The starting design is an antibody Fv set against a bacterial ChrR-like cupin domain-containing protein. However plausible they look, all the structures and binding effects here are computed, not measured.

Target: MKEGWFVGDFEPTAYRTPAAEVCFKHHAKGEAWATHYHAMATEINLVVRGTMRANGQEFREGDIFVVDPGEVIAPEFLSDCELVVVKVPSLPGDKYPA

Starting design: VH: QVQLQESGAEVMKPGASVKISCKATGYTFTEFLMEWMKQRPGGGLEYIGEIFPNPGTTYYNEKFKGKATFTADTSSNTAYMQLSSLTSEDSAVYYCARLGKGHHYWGQGTTLTVSS VL: DIELTQSPATLSVTPGDSVSLSCRASQSIRKSLHWYQQKSHEPPRLLIKYVSQSLSGIPSRFSGSGSGTDFTLSINSVETEDFGMYFCGQQYDVQTTFGGGTKLEIK

Predicted starting complex, target first:
């Protein structure tokens, strides 16, 4: 599976579909990602473990947050984190610097 | 190569304030948080707190709230820690450390001596 | 705060001995545990990350094991350059914490 992505409109995949992309991601404490947005996809994030911050709000284990199409986001990982990320629909490459 | 260069040793009087700098090179400064640690002679490492240089998000160990203040200057890739109302208990070596991907990269340490 | 308890506080050995240093967490930190070496008048140096992940430039005689609450740093055939302080540290929680350290000294 490429970079933790295991469902979506790509290969290799555990299940191919244009309807959604799903990944499991690990982020180390102290990572901060550059501002970015998705033009078409809705991104749904489940914090499986850890604490993170995005756009002035903290999210902890069990929290779910949604990033709308066009919404700019710059996550900060306050602890070691594990996330499940779902993007609807599956549009590989739909990630742009802001 | 990741390198953190701290400002030089300081000798201060009780009640004063000091600002310790940590200049970062060899990586993108805004992609990783910077932690600050205190170590007294013969002692262990004590976490003071941390800053994400952009947008400046900070967290402090409760013990150091009101004592330590972090800032960062993304134009010069430099993090700062100010210590206020100094006492002899603030005499220690202070380290900056960059976290991320399970790595700590450490500055050389800044020795602070507070004496009357 | 997640407390890390290291034991023993001091470990006196002869070069060539193999040793184990213990770090115990007050709650599960899964694999978010790192080991550091600090020699006199130097900053700490990362030896092992995430319990058991080796690093370029660190001698292979250093290895780590454990998960959850109980962690071990092993040094096979201690060399004279190995003595100094050893700390564990965790990144499981927002507030980083360190163990009190183990001093490895030559007998």
């Amino acid at each position: 599976m490429k970079e933790g992505w295991f469902v979506g409109d790509f290969e290799p995949t555990a299940y191919r579909t244009p309807a959604a992309e799903v990944c499991f991601k690990h982020h180390a404490k102290g990572e901060a990602w550059a501002t970015h947005y998705h033009a078409m996809a809705t991104e749904i994030n489940l914090v499986v473990r850890g604490t993170m911050r995005a756009n002035g709000q903290e999210f902890r284990e069990g929290d779910i947050f949604v990033v709308d199409p066009g919404e700019v986001i710059a996550p900060e990982f306050l602890s070691d984190c594990e996330l499940v990320v779902v993007k609807v629909p599956s549009l590989p490459g739909d990630k742009y610097p802001a | 190569q990741v390198q953190l260069q701290e400002s030089g040793a300081e000798v201060m009087k009780p009640g004063a304030s000091v600002k310790i700098s940590c200049k970062a090179t060899g990586y993108t400064f805004t992609e990783f948080l910077m932690e600050w640690m205190k170590q007294r002679p013969g002692g262990g490492l004590e976490y003071i707190g941390e800053i994400f240089p952009n947008p400046g998000t900070t967290y402090y160990n409760e013990k150091f709230k009101g004592k330590a203040t972090f800032t960062a200057d993304t134009s010069s890739n430099t993090a700062y820690m100010q210590l206020s109302s100094l006492t002899s208990e603030d005499s220690a070596v202070y380290y900056c450390a960059r976290l991320g991907k399970g790595h700590h990269y450490w500055g050389q340490g800044t020795t602070l001596t507070v004496s009357s | 705060d997640i407390e890390l308890t290291q034991s023993p506080a001091t470990l006196s050995v002869t070069p060539g001995d193999s040793v184990s240093l213990s770090c115990r967490a007050s709650q599960s930190i899964r694999k978010s545990l790192h080991w550091y070496q600090q020699k006199s008048h130097e900053p700490p140096r990362l030896l092992i990350k995430y319990v058991s992940q080796s690093l370029s430039g660190i001698p292979s005689r250093f290895s780590g094991s454990g998960s959850g609450t109980d962690f071990t740093l092993s040094i096979n055939s201690v060399e004279t350059e190995d003595f100094g302080m050893y700390f564990c540290g965790q990144q499981y929680d927002v507030q980083t914490t360190f163990g009190g350290g183990t001093k490895l000294e030559i007998k």

Numbering runs sequentially along each chain. The Fv surrounds K29, a lysine in a target loop: heavy E35 and E50 form salt bridges to it, light V94 and T96 add hydrogen bonds, and heavy L99 and light Q91 flank it. Heavy F52 lies across target G30, A32, E76 and L78, while the light chain meets target H26, R49 and D80. Each design makes swaps in the best sequence so far, called the parent sequence.

What does light Y92->M do in CDR-L3?

Result: Predicted binding hardly changes, so the parent sequence stays. Methionine still rests against target R49 but loses tyrosine's hydrogen bonds to it, suggesting those bonds add little.

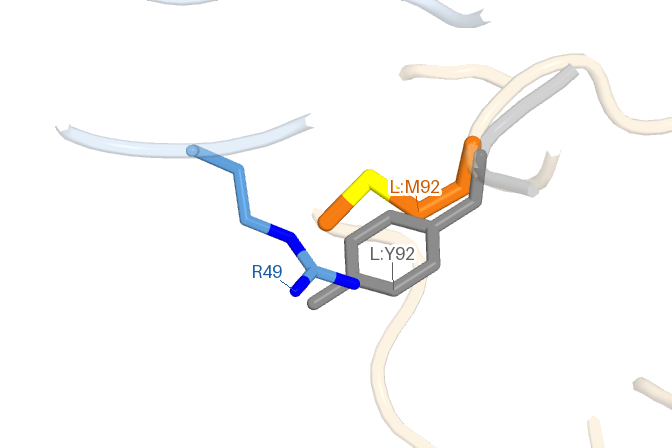
Light Y92->M beside target R49, with the old side chain gray, the new one orange and target residues blue. These views use one predicted model apiece and draw its polar contacts as dashes; the description keeps to bonds found in a majority of the models.

How about light T96->W, in the same loop?

Result: The design scores far below the parent sequence and is dropped. Threonine hydrogen-bonds to target K29, whereas the tryptophan design cannot be placed reliably. The large ring probably crowds the lysine.

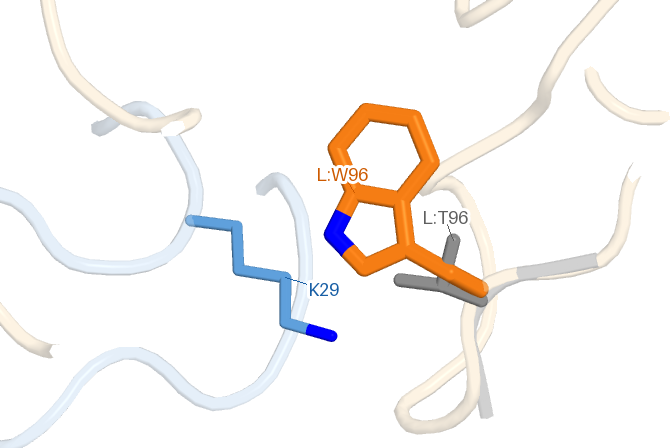
Light T96->W beside target K29.

What happens with heavy F52->L + light Y92->L?

Result: The pair is predicted to weaken binding greatly and is discarded. No convincing complex emerges. Aromatic rings disappear from both the patch around target L78 and the contact with target R49, and either loss could be responsible.

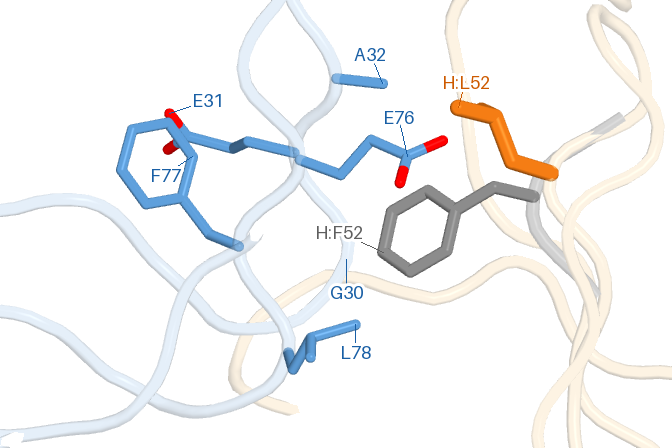
Heavy F52->L, laid onto the earlier pose, near target G30, A32, E76 and L78.

Does light Y50->F, in CDR-L2, make a difference?

Result: The modelled interaction gets much weaker, so tyrosine stays. It touches target H26 and D80 and hydrogen-bonds to the latter. Losing the hydroxyl may matter, but the new design's placement is too uncertain to show how.

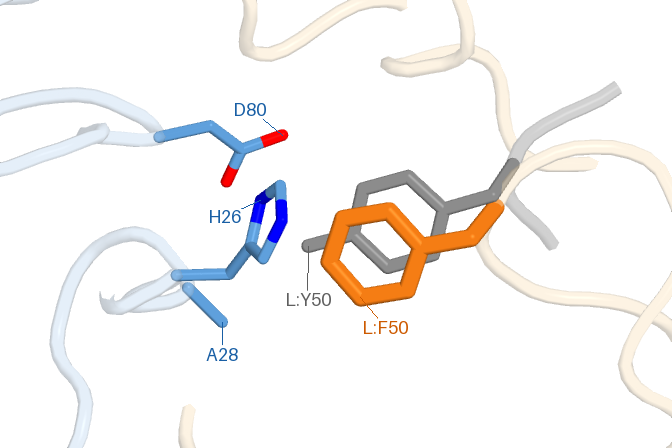
Light Y50->F with target H26, A28 and D80.

What comes of heavy K101->I + light T96->D?

Result: This design is predicted to bind far more weakly and is set aside, with no dependable structure to inspect. Heavy K101 only grazes the target, while light T96 hydrogen-bonds to target K29. Aspartate might crowd too much negative charge near heavy E35 and E50, though neither swap is tested alone.

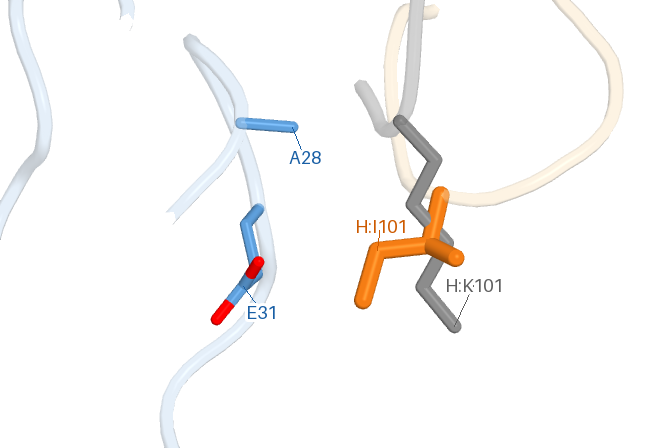
Heavy K101->I near target A28 and E31.

And heavy Y59->T + heavy K101->E?

Result: The pair is predicted to strengthen binding, and this design becomes the parent sequence. The contacts do not explain why. In CDR-H2, threonine gives up tyrosine's hydrogen bond to target E58 and its contact with target L78. In CDR-H3, the new glutamate sits near target E31, another negative charge.

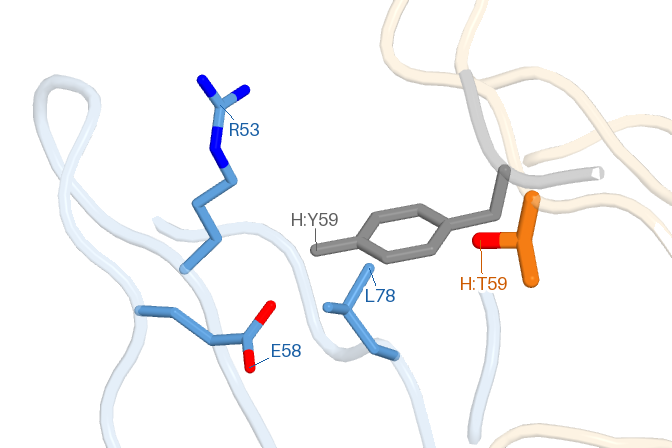
Heavy Y59->T with target R53, E58 and L78.

How does heavy E35->D + heavy F52->Y fare?

Result: It scores far below the parent sequence and is not kept. Its position on the target is unresolved. The shorter aspartate may fail to reach target K29, or tyrosine's hydroxyl may fit poorly where phenylalanine meets target E76 and L78.

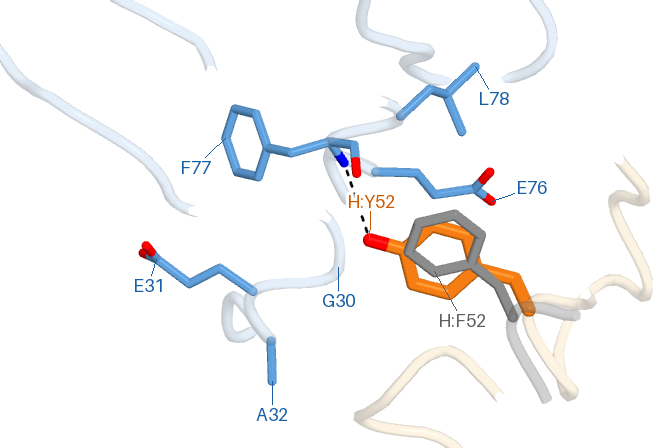
Heavy F52->Y near target G30, A32, E76 and L78.

What about heavy L99->Y in CDR-H3?

Result: The swap is predicted to weaken binding, so leucine remains. Tyrosine still lies against target K29, and heavy E101 gains contact with target A28. However, backbone hydrogen bonds from heavy E31 and L33 to target A32 and G30 vanish, as does heavy F52's contact with target A32. The larger ring seems to nudge the target loop away from CDR-H1.

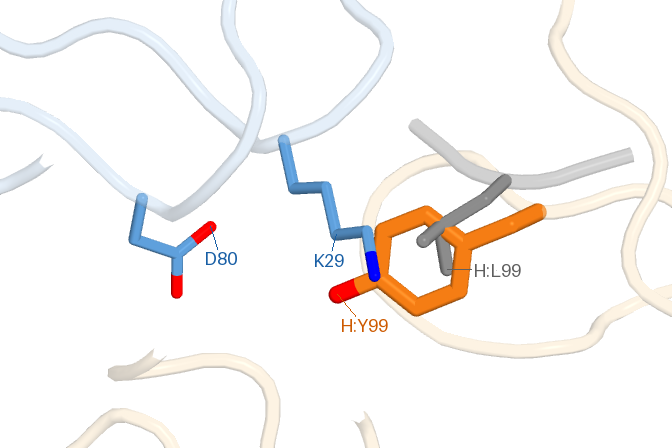
Heavy L99->Y beside target K29 and D80.

Next door, what does heavy G100->D do?

Result: The modelled interaction gets weaker, and glycine is retained. In the current parent sequence it only brushes target A28 and K29, and aspartate finds no lasting contact. The loop may need glycine's small size or flexibility.

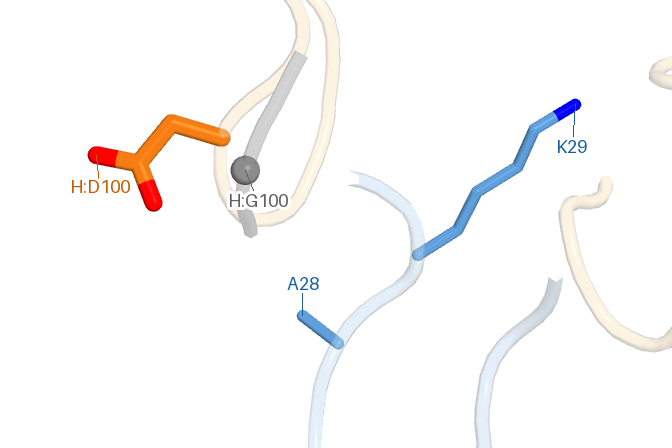
Heavy G100->D near target A28 and K29.

What follows from light S32->Y + light Q91->H?

Result: The design scores about level with the parent sequence, which stands. Tyrosine trades serine's hydrogen bond to target D80 for one to E82, and rests against target H26, R49 and D80. Histidine keeps the target K29 contact and the backbone bond to D80 but loses glutamine's other bond there. Light Y50 also lets go of target D80, so gains and losses may cancel.

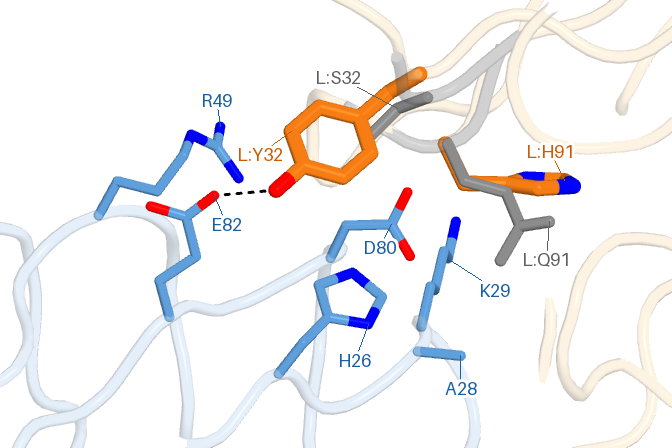
Light S32->Y + light Q91->H among target H26, K29, R49, D80 and E82.

How does heavy F52->V + heavy L99->F turn out?

Result: Binding is predicted to weaken sharply, and the pair is rejected. No trustworthy arrangement is found. Valine probably covers less of the patch around target L78, while a ring beside target K29 may intrude, as tyrosine seems to.

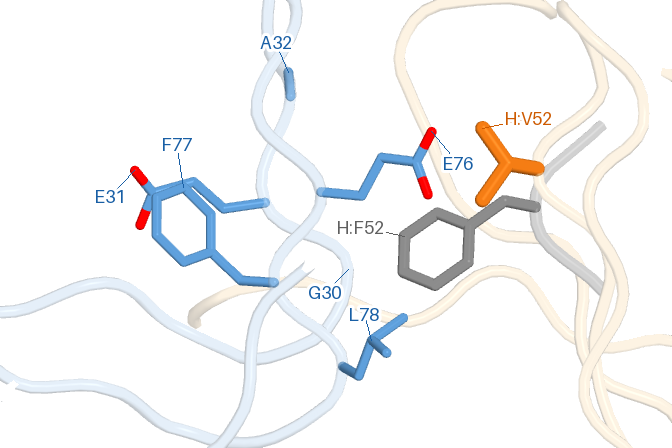
Heavy F52->V near target G30, A32, E76 and L78.

What is the effect of heavy T57->N + light R30->Y?

Result: The design is predicted to bind more tightly and takes over as the parent sequence. In CDR-H2, asparagine keeps the hydrogen bond to target E76 and touches target R53 without bonding to it. In CDR-L1, tyrosine stays against target R49, shedding arginine's repulsion there along with its salt bridge to target E82. That relief might help, but neither swap is isolated. Light Y50 loses its hold on target D80, so that hydrogen bond appears dispensable here.

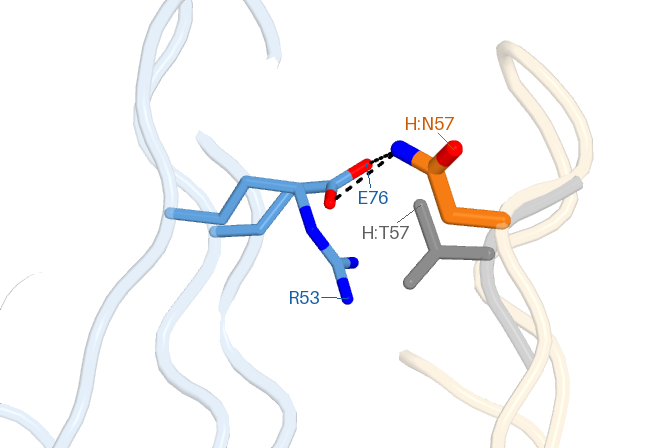
Heavy T57->N with target R53 and E76.

What does heavy L33->A do in CDR-H1?

Result: The modelled interaction gets stronger, and alanine joins the parent sequence. It loses leucine's contact with target K29 but keeps the packing and backbone hydrogen bond with target G30. Heavy L99 now reaches target G30, and heavy G100 regains a backbone bond to target K29. A smaller side chain plausibly lets the loop settle closer.

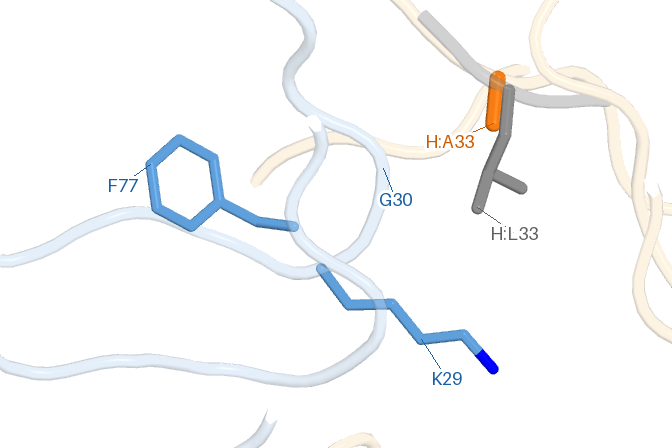
Heavy L33->A near target K29, G30 and F77.

How about heavy P55->H + light Y30->D?

Result: Predicted binding is much the same, and neither swap is kept. Histidine, like proline, only skims target E76. Aspartate forms a salt bridge with target R49, which also gains a hydrogen bond from light S32, but repulsion from target E82 may offset this.

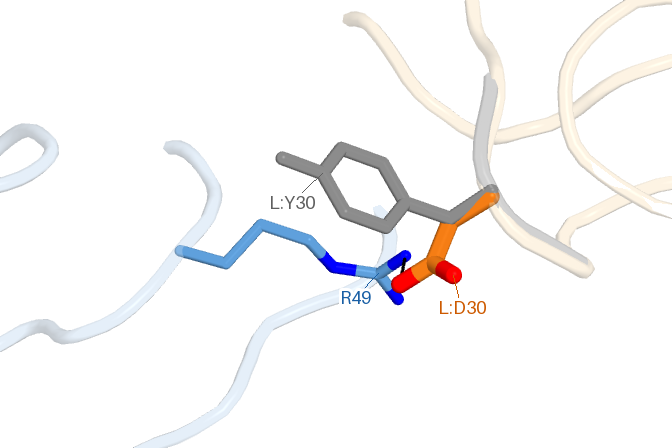
Light Y30->D beside target R49.

What happens with heavy F32->Y + light Y30->R?

Result: The design roughly ties with the parent sequence and does not replace it. Arginine restores both the salt bridge to target E82 and the repulsion from target R49. Heavy Y32 touches target E31 more lightly than phenylalanine does. Elsewhere, light Y92 gains a backbone bond to target R49 while heavy G100 loses its bond to target K29, perhaps an even trade.

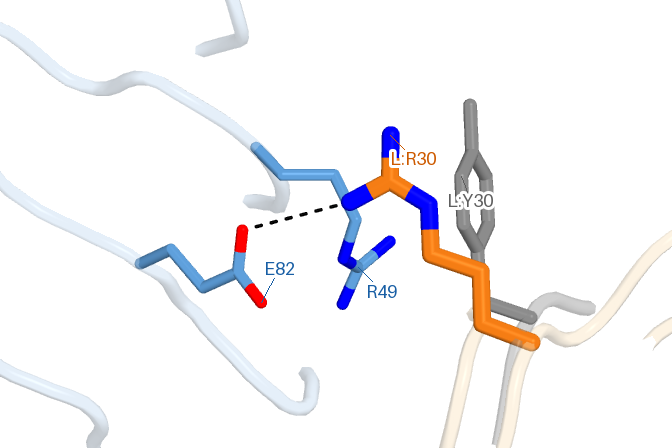
Light Y30->R with target R49 and E82.

And heavy E50->D + light Y30->E?

Result: The modelled interaction holds about steady, leaving the parent sequence unchanged. Heavy D50 preserves the salt bridge to target K29. Light E30 pairs with target R49 but sits near target E82, so attraction and repulsion may again balance.

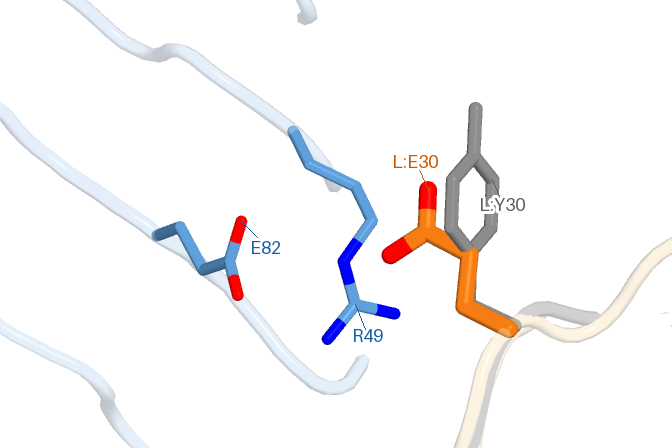
Light Y30->E with target R49 and E82.

The best design overall carries heavy L33->A + heavy T57->N + heavy Y59->T + heavy K101->E + light R30->Y. It scores far above the start, and its interface is predicted with confidence.

Final design: VH: QVQLQESGAEVMKPGASVKISCKATGYTFTEFAMEWMKQRPGGGLEYIGEIFPNPGNTTYNEKFKGKATFTADTSSNTAYMQLSSLTSEDSAVYYCARLGEGHHYWGQGTTLTVSS VL: DIELTQSPATLSVTPGDSVSLSCRASQSIYKSLHWYQQKSHEPPRLLIKYVSQSLSGIPSRFSGSGSGTDFTLSINSVETEDFGMYFCGQQYDVQTTFGGGTKLEIK

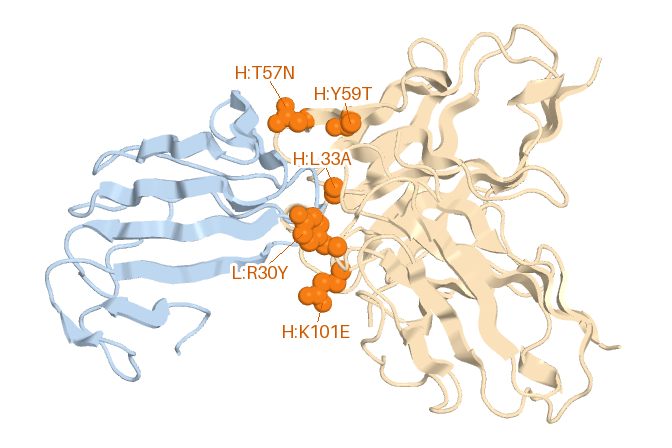
The final complex, with the target pale blue, the binder pale orange and side chains that differ from the start as orange spheres.

For this target, the predictions favor a snug, acidic site around its K29: carboxylates at heavy 35 and 50, a small hydrogen-bonding threonine at light 96 and leucine at heavy 99. Alanine at heavy 33 and glycine at heavy 100 appear to make room for backbone bonds to the target loop. Light 50 prefers tyrosine to phenylalanine. Heavy F52 looks worth keeping, though it is only ever replaced alongside another swap. Heavy N57, T59 and E101 are likewise favored only as parts of pairs.

There seems to be more freedom beside target R49, where light 92 accepts methionine and light 30 accommodates tyrosine or either charge in paired swaps. What the predictions discourage is bulky rings at light 96 or heavy 99, and aspartate at heavy 100.